Engineer: The target is an actinomycete protein containing a mycothiol-dependent maleylpyruvate isomerase metal-binding domain, with this sequence: MNEFAGTWDRHAAPLAEVVHAVTDWDAASPCEGWSAADVLDHLMQTHRDFVIRHGREIPLVPGSPAEQWDHHAAAMAALVRDEAFVHTPVDTPFGESTVGQVLLDFYGMDLLVHRWDLATSQGADHRLGEDELAEVDAAVDGYGEAAYGPGVFNRPAEVPAGASRQQQVLARTGRRA

The starting design is this 63-residue minibinder: MIKELLEKIEKFVGFEFLFFMYAEVLAAEEVDPEAKKLKKRLKEVIDEAVSDEKLKKIFKEFL

In silico complex, binder last:
């Protein structure tokens, strides 16, 4: 088993639980102007755009958003286990990489942060694990100013006095936990 | 620097590279008045590569 599949699964599996707990897909999310449905559609559409560029596809299927996500997640799980796919070379602005590493560095982070957004749209007090919070901190550090470009994160939010670890970390992404 | 960034834009399509290219375009605007070429090309790439209409609108309006 390659190192990409294990890490991808660690982010995708908890998201599936949150997806199946959604009761109001029209609810506003922490992403301004995005409903819960918009958050999920963003994830699926950006994955689909990426894999098509590298010679793979994820077919659209009918059904509820949760049924669509289950099909999508199964397809992505198969793709991250495709050794030829994940080891395909990719030129990035930061140097040479692979499809698998790009999936982890950028799309895996998106799964993690938007899991909190989706749960929060439903009124849940969703908790990220310490390892996950450390990943968010590291991603913000590594992205630099690109973290605050269009479509990524809002500018850092104010951190309240006595803020929890999660509140401190999510504030770096513009989220008021 | 502008020619190299245009080549990177031509090679990279997809959401993850667009916001990194955005940072490079901002840096180029600070030092090179020809950075408008980068913005124009980046808008074209976004239109071609991004299927999410809400995300596409955000990128294009910001640029």

How does it sit on the target?

Analyst: The predictions cannot place it with any confidence. All structures and outcomes here are computed, so the rankings reflect predicted interfaces rather than measured affinities.

Engineer: What does Phe19Pro do in the binder's second helix?

Analyst: The modelled interaction gets much stronger, and this variant becomes the running best. The binder now has a defined pose, with Pro19 against target Val152. Proline's compact ring may fit where phenylalanine cannot, and its restricted backbone may help shape this part of the helix.

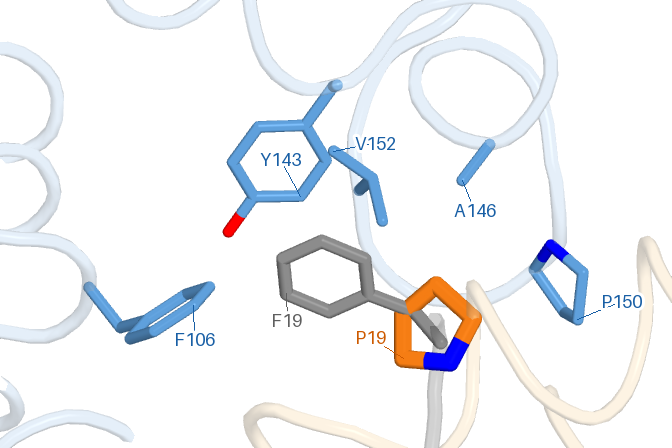
Phe19Pro, with the old side chain in gray, the new in orange, and target Phe106, Tyr143, Ala146, Pro150 and Val152 in blue. In every panel, a dashed line is a polar contact in that particular model; a bond that most other predictions lack is treated as absent in the text.

Engineer: With Pro19 in place, what about Phe15Ala in the preceding loop?

Analyst: It is a poorer predicted binder, so Phe15 stays. The ring rests on target Thr46 and Tyr107, whereas alanine only grazes target Arg53. The pose shifts, and binder Ser51 and Lys54 lose hydrogen bonds, suggesting that bulk here helps seat distant parts of the binder.

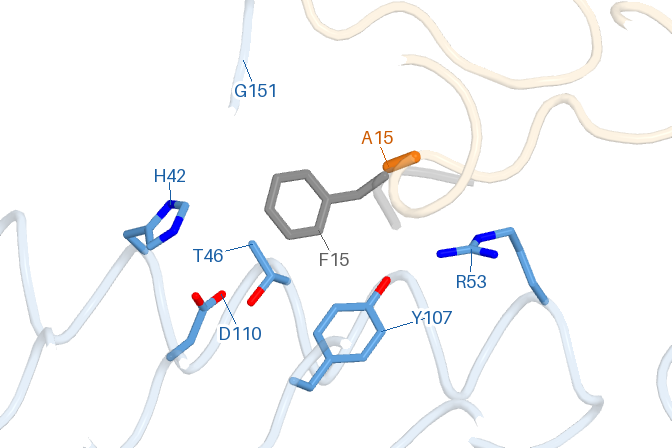
Phe15Ala beside target Thr46, Arg53 and Tyr107.

Engineer: And Phe59Trp, in the fourth helix?

Analyst: That is predicted to be advantageous and is carried forward. Phenylalanine lies against target Pro150 and Gly151. Tryptophan keeps the Pro150 contact and adds a hydrogen bond to that residue's backbone. Its ring NH, a donor that phenylalanine lacks, plausibly explains the gain.

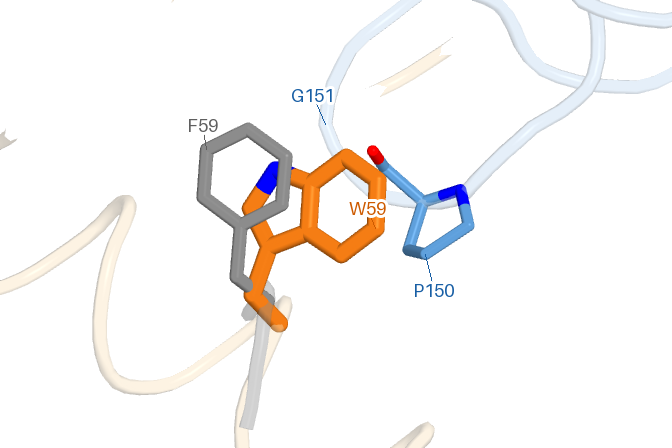
Phe59Trp with target Pro150 and Gly151.

Engineer: How does the loop substitution Glu16Arg fare?

Analyst: The modelled interaction gets much weaker. Glu16 forms a salt bridge with target Arg53 and a hydrogen bond to target Tyr107, while nestling among the target's Phe50, Val102 and Phe106. Arginine still touches Phe106 and Tyr107 but pairs with target Asp110 instead, apparently a poor exchange.

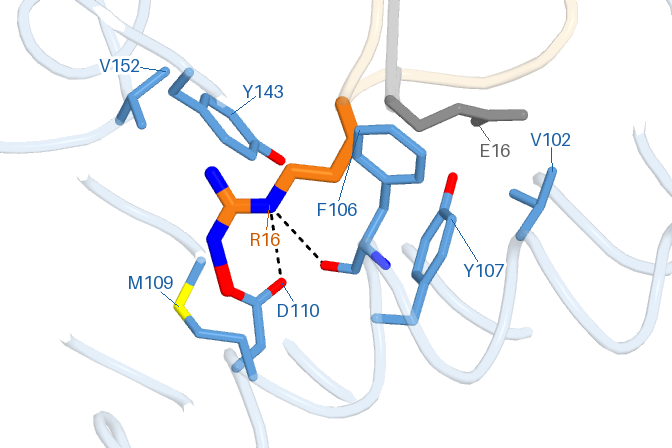
Glu16Arg among target Val102, Phe106, Tyr107 and Asp110.

Engineer: What about Asp52Ser, in the loop before the fourth helix?

Analyst: It is predicted to be tolerated, with no real change, so the running best keeps Asp52. Aspartate touches and hydrogen-bonds to target His42 and Gln45. Serine bonds only to Gln45, which suggests that a small polar residue can suffice.

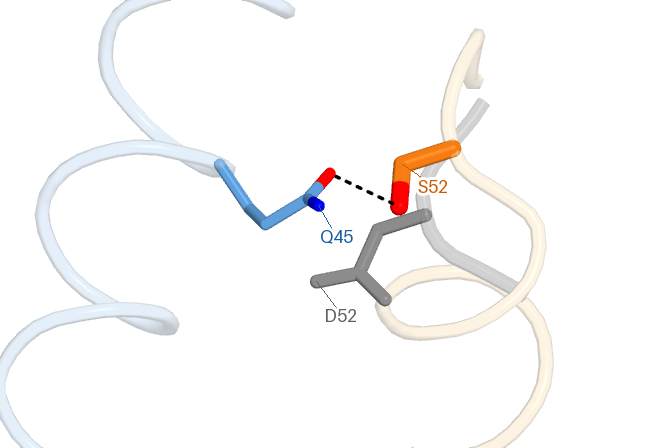
Asp52Ser near target Gln45, with the old binder laid onto the new pose.

Engineer: What happens with Phe12Leu, just after the first helix?

Analyst: This variant is a far poorer predicted binder. Phe12 lies along target Asp91, Thr92 and Pro93, while leucine hardly reaches Pro93. The pose changes, and binder Phe15 leaves its usual partners for target Gly151 and Val152. A flat ring may be needed to hold this loop in register.

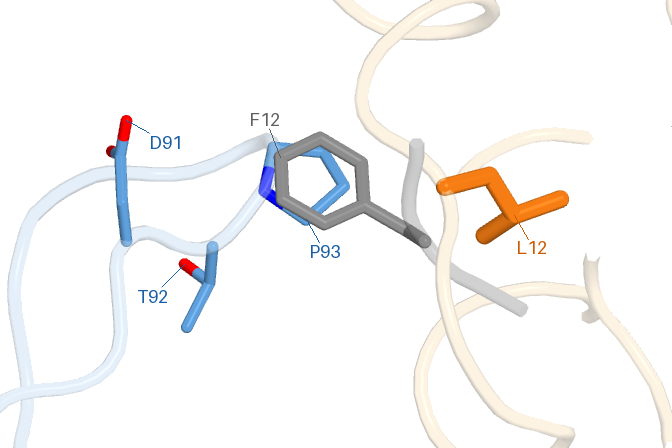
Phe12Leu alongside target Asp91, Thr92 and Pro93.

Engineer: And Asp52Leu?

Analyst: It is predicted to be very damaging. The contacts with target His42 and Gln45 give way to packing and a backbone hydrogen bond at target Asp49. Leucine's side chain cannot hydrogen-bond as aspartate's and serine's do, which probably makes it a poor match for this polar patch.

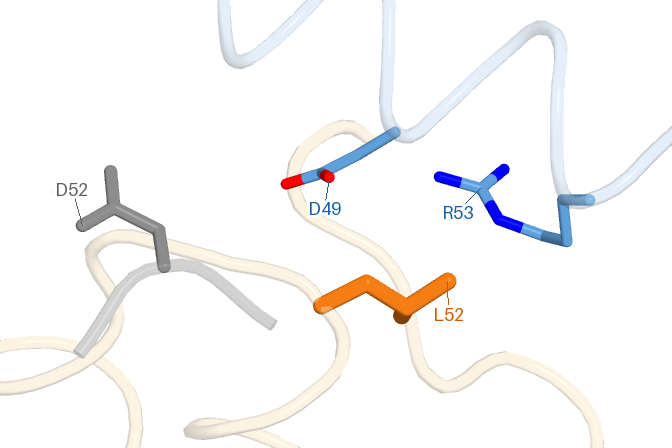
Asp52Leu near target Asp49 and Arg53, with the old binder laid onto the new pose.

Engineer: What does Lys11Arg do in the first helix?

Analyst: The modelled interaction stays about the same, and Lys11 is retained. Either side chain forms a salt bridge with target Asp91. Arginine lacks lysine's packing against that residue, so the positive charge seems to be what counts.

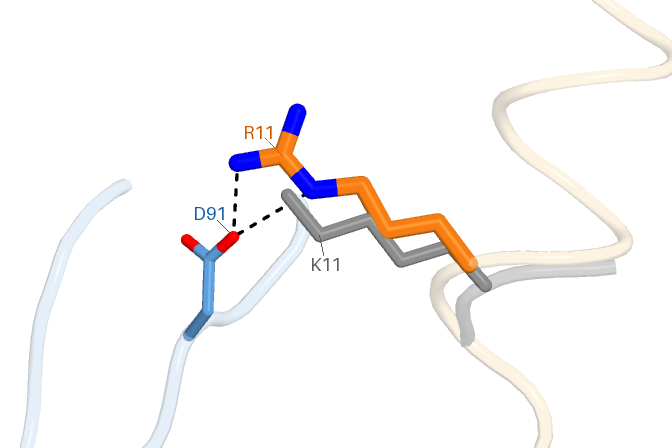
Lys11Arg with target Asp91.

Engineer: How about Pro19Leu?

Analyst: Predicted binding gets much weaker. In the running best, Pro19 touches target Ala146 and Val152; with leucine, the binder has no reliable placement. Phenylalanine behaves likewise, so the site appears to need proline's compactness or backbone shape more than hydrophobic bulk.

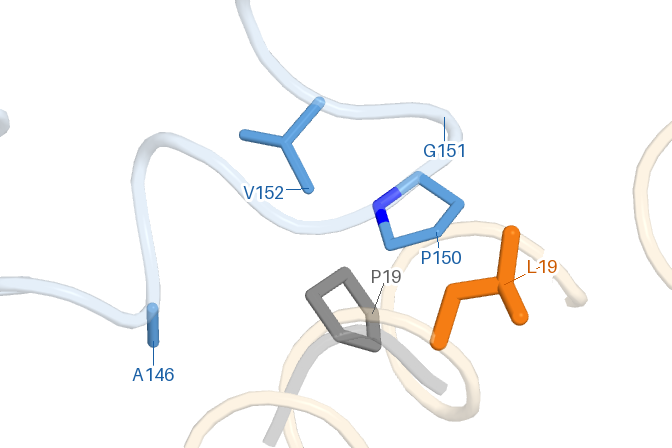
Pro19Leu beside target Ala146, Pro150, Gly151 and Val152.

Engineer: What comes of Phe15Ile?

Analyst: It is predicted to be tolerated, without a gain, so Phe15 remains. The ring now contacts target His42, Thr46 and Tyr107, and isoleucine keeps only Tyr107. Taken with the alanine variant, this suggests that a hydrophobic side chain large enough to reach Tyr107 will do.

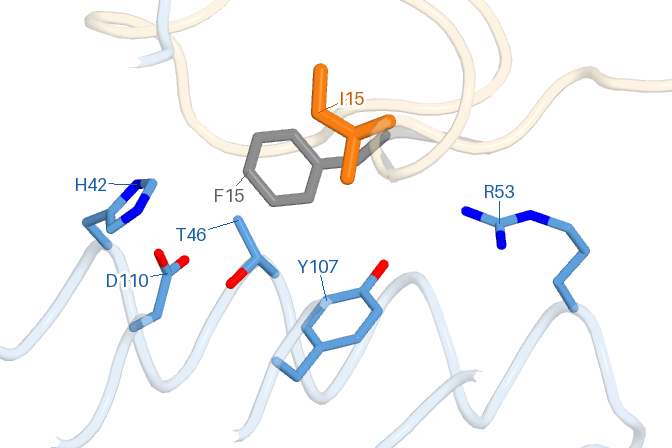
Phe15Ile among target His42, Thr46 and Tyr107.

Engineer: And Trp59Lys?

Analyst: That gives a poorer predicted binder. Lysine finds no lasting partner, giving up both the packing and the hydrogen bond at target Pro150. Nearby, binder Asp52, Lys54 and Leu55 lose contacts too, so a broad ring probably steadies this whole end of the interface.

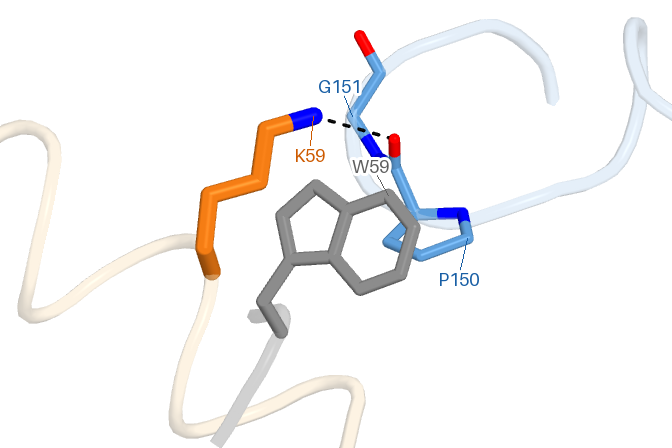
Trp59Lys with target Pro150 and Gly151.

Engineer: What about Leu55Asn, in the same helix?

Analyst: The modelled interaction weakens. Leucine sits against target Gly151, whereas asparagine only brushes it and target His42. Glycine leaves its backbone accessible, and a nonpolar side chain may cover that surface better than a polar amide.

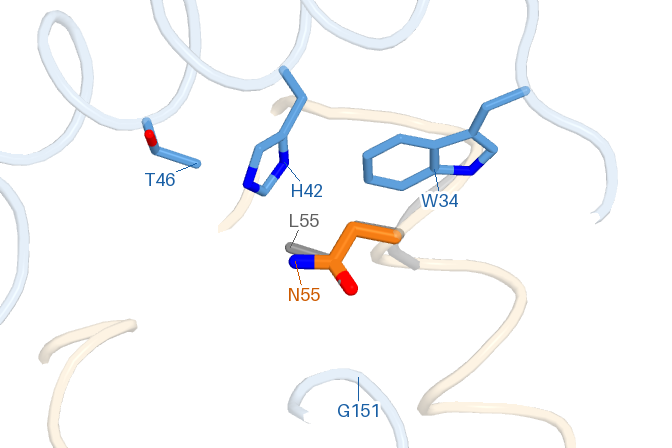
Leu55Asn near target Trp34, His42, Thr46 and Gly151.

Engineer: How does Glu16Phe compare with the running best?

Analyst: It is predicted to be damaging. The ring meets target Phe106, Tyr107 and Asp110 but cannot reproduce glutamate's salt bridge or hydrogen bond. Binder Lys11 also loses its salt bridge with target Asp91. Despite the aromatic surroundings, packing alone seems insufficient.

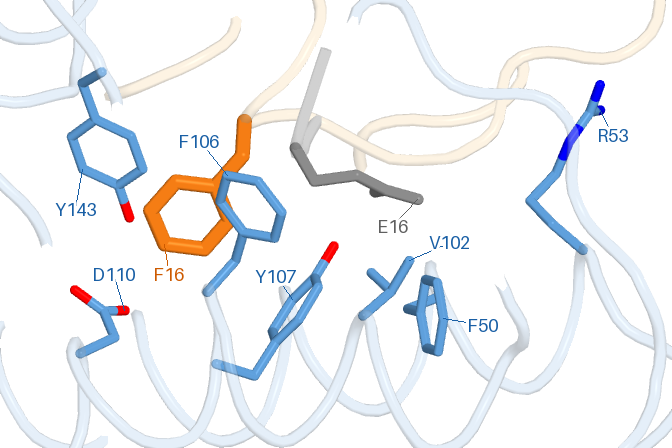
Glu16Phe among target Arg53, Phe106, Tyr107 and Asp110.

Engineer: And Glu16Gly?

Analyst: The result is a much poorer predicted binder. Glutamate's network shrinks to a glancing contact with target Phe106, and binder Phe12 moves off target Asp91 and Thr92 toward Arg53. Both the missing side chain and glycine's flexibility could unsettle the loop.

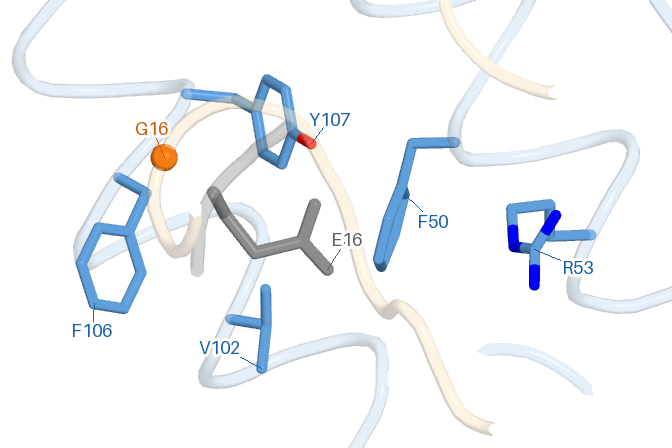
Glu16Gly with target Phe50, Arg53, Val102, Phe106 and Tyr107.

Engineer: What does Phe12Tyr do?

Analyst: Predicted binding is essentially unchanged, and Phe12 stays. Tyrosine covers the same target stretch, Asp91 to Pro93, and adds a hydrogen bond to the Thr92 backbone with no evident benefit. Given the leucine variant, the aromatic ring looks like the important feature.

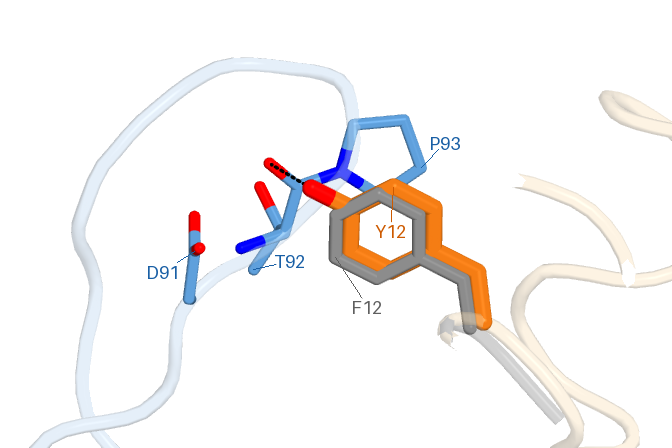
Phe12Tyr alongside target Asp91, Thr92 and Pro93.

Engineer: How does Lys11Gly fare?

Analyst: It is predicted to be highly damaging. Glycine makes no persistent contact, so the salt bridge to target Asp91, which arginine preserves, is gone. Glycine also tends to destabilize helices, which may add to the cost.

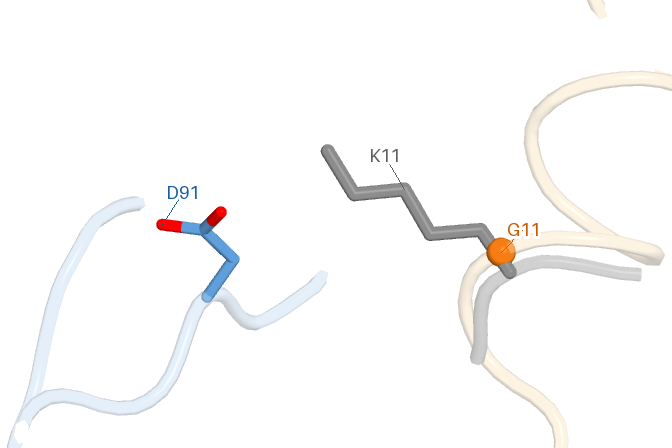
Lys11Gly near target Asp91.

Engineer: What about Glu16His?

Analyst: The modelled interaction gets weaker. Histidine stays against target Phe106 and Tyr107 and hydrogen-bonds to target Asp110 and, through its backbone, Tyr143. However, the salt bridge to target Arg53 disappears, as does binder Lys11's to target Asp91. Arginine, phenylalanine, glycine and histidine all lack glutamate's negative charge, a likely common reason they fall short.

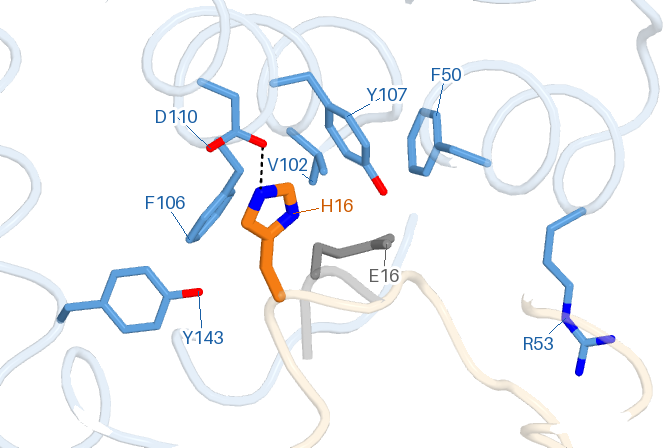
Glu16His among target Arg53, Phe106, Tyr107, Asp110 and Tyr143.

Engineer: And Tyr22Ile, in the second helix?

Analyst: This is a better predicted binder and becomes the running best. Tyrosine touches target Gly149 and Pro150, while isoleucine touches only Pro150. Elsewhere, binder Phe15 gains contact with target Asp110, and binder Pro19 leaves target Ala146. A smaller nonpolar side chain may fit more easily, but the contacts do not clearly explain the gain.

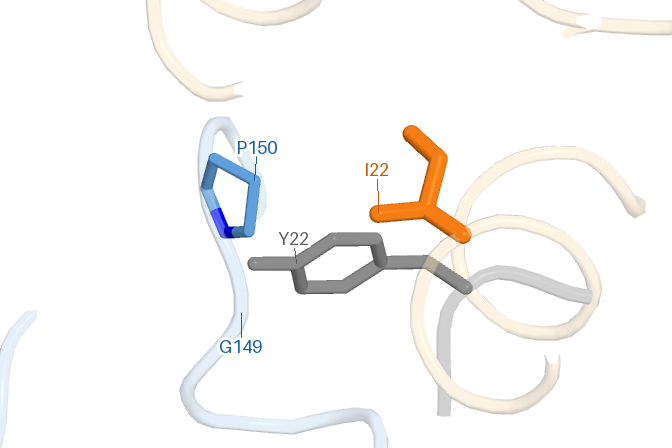
Tyr22Ile beside target Gly149 and Pro150.

Engineer: From there, what does Ile22Asn do?

Analyst: It greatly weakens the modelled interaction, so Ile22 is kept. Asparagine loses hold of target Pro150 and finds no steady replacement, while binder Phe12 slips off target Asp91 and Thr92. Proline's ring probably needs a hydrophobic partner, which both isoleucine and tyrosine can supply.

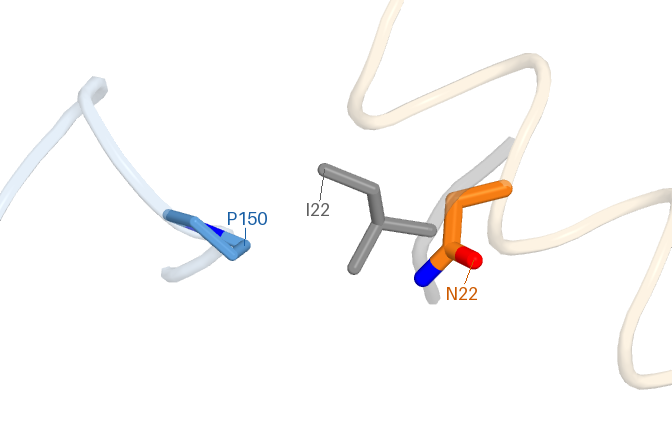
Ile22Asn with target Pro150.

Engineer: Which design is best overall?

Analyst: Phe19Pro/Tyr22Ile/Phe59Trp, a far better predicted binder than the start, with a confidently modelled interface. Its sequence is: MIKELLEKIEKFVGFEFLPFMIAEVLAAEEVDPEAKKLKKRLKEVIDEAVSDEKLKKIWKEFL

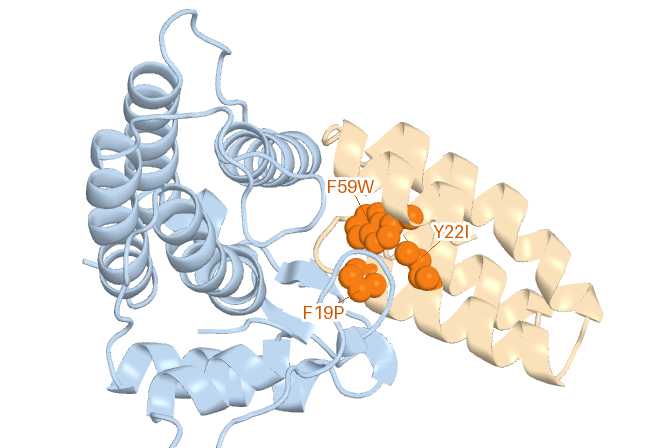
The whole final complex, with the target in pale blue, the binder in pale orange, and side chains that differ from the start as orange spheres.

Engineer: What does this target want from a binder?

Analyst: Around the binder's first loop, the predictions favor a positive charge at 11 for target Asp91, an aromatic ring at 12 along target Asp91 to Pro93, and a sizeable hydrophobic residue at 15 against target Tyr107. At 16 they prefer glutamate, paired with target Arg53 and Tyr107, over every alternative tried.

Against the target's Pro150 to Val152 loop, they favor proline at 19, isoleucine at 22, leucine at 55 and tryptophan at 59. Position 52 suits a small hydrogen-bonding residue near target His42 and Gln45. Binder Phe17 and Phe20 also lie against target Phe106, and binder Lys54 pairs with target Asp38, though no variant tests those positions.

The predictions argue against glycine at 11 or 16, leucine at 12 or 52, alanine at 15, bulky hydrophobic residues at 19, and asparagine or lysine in place of the packing residues, as seen with Asn22, Asn55 and Lys59.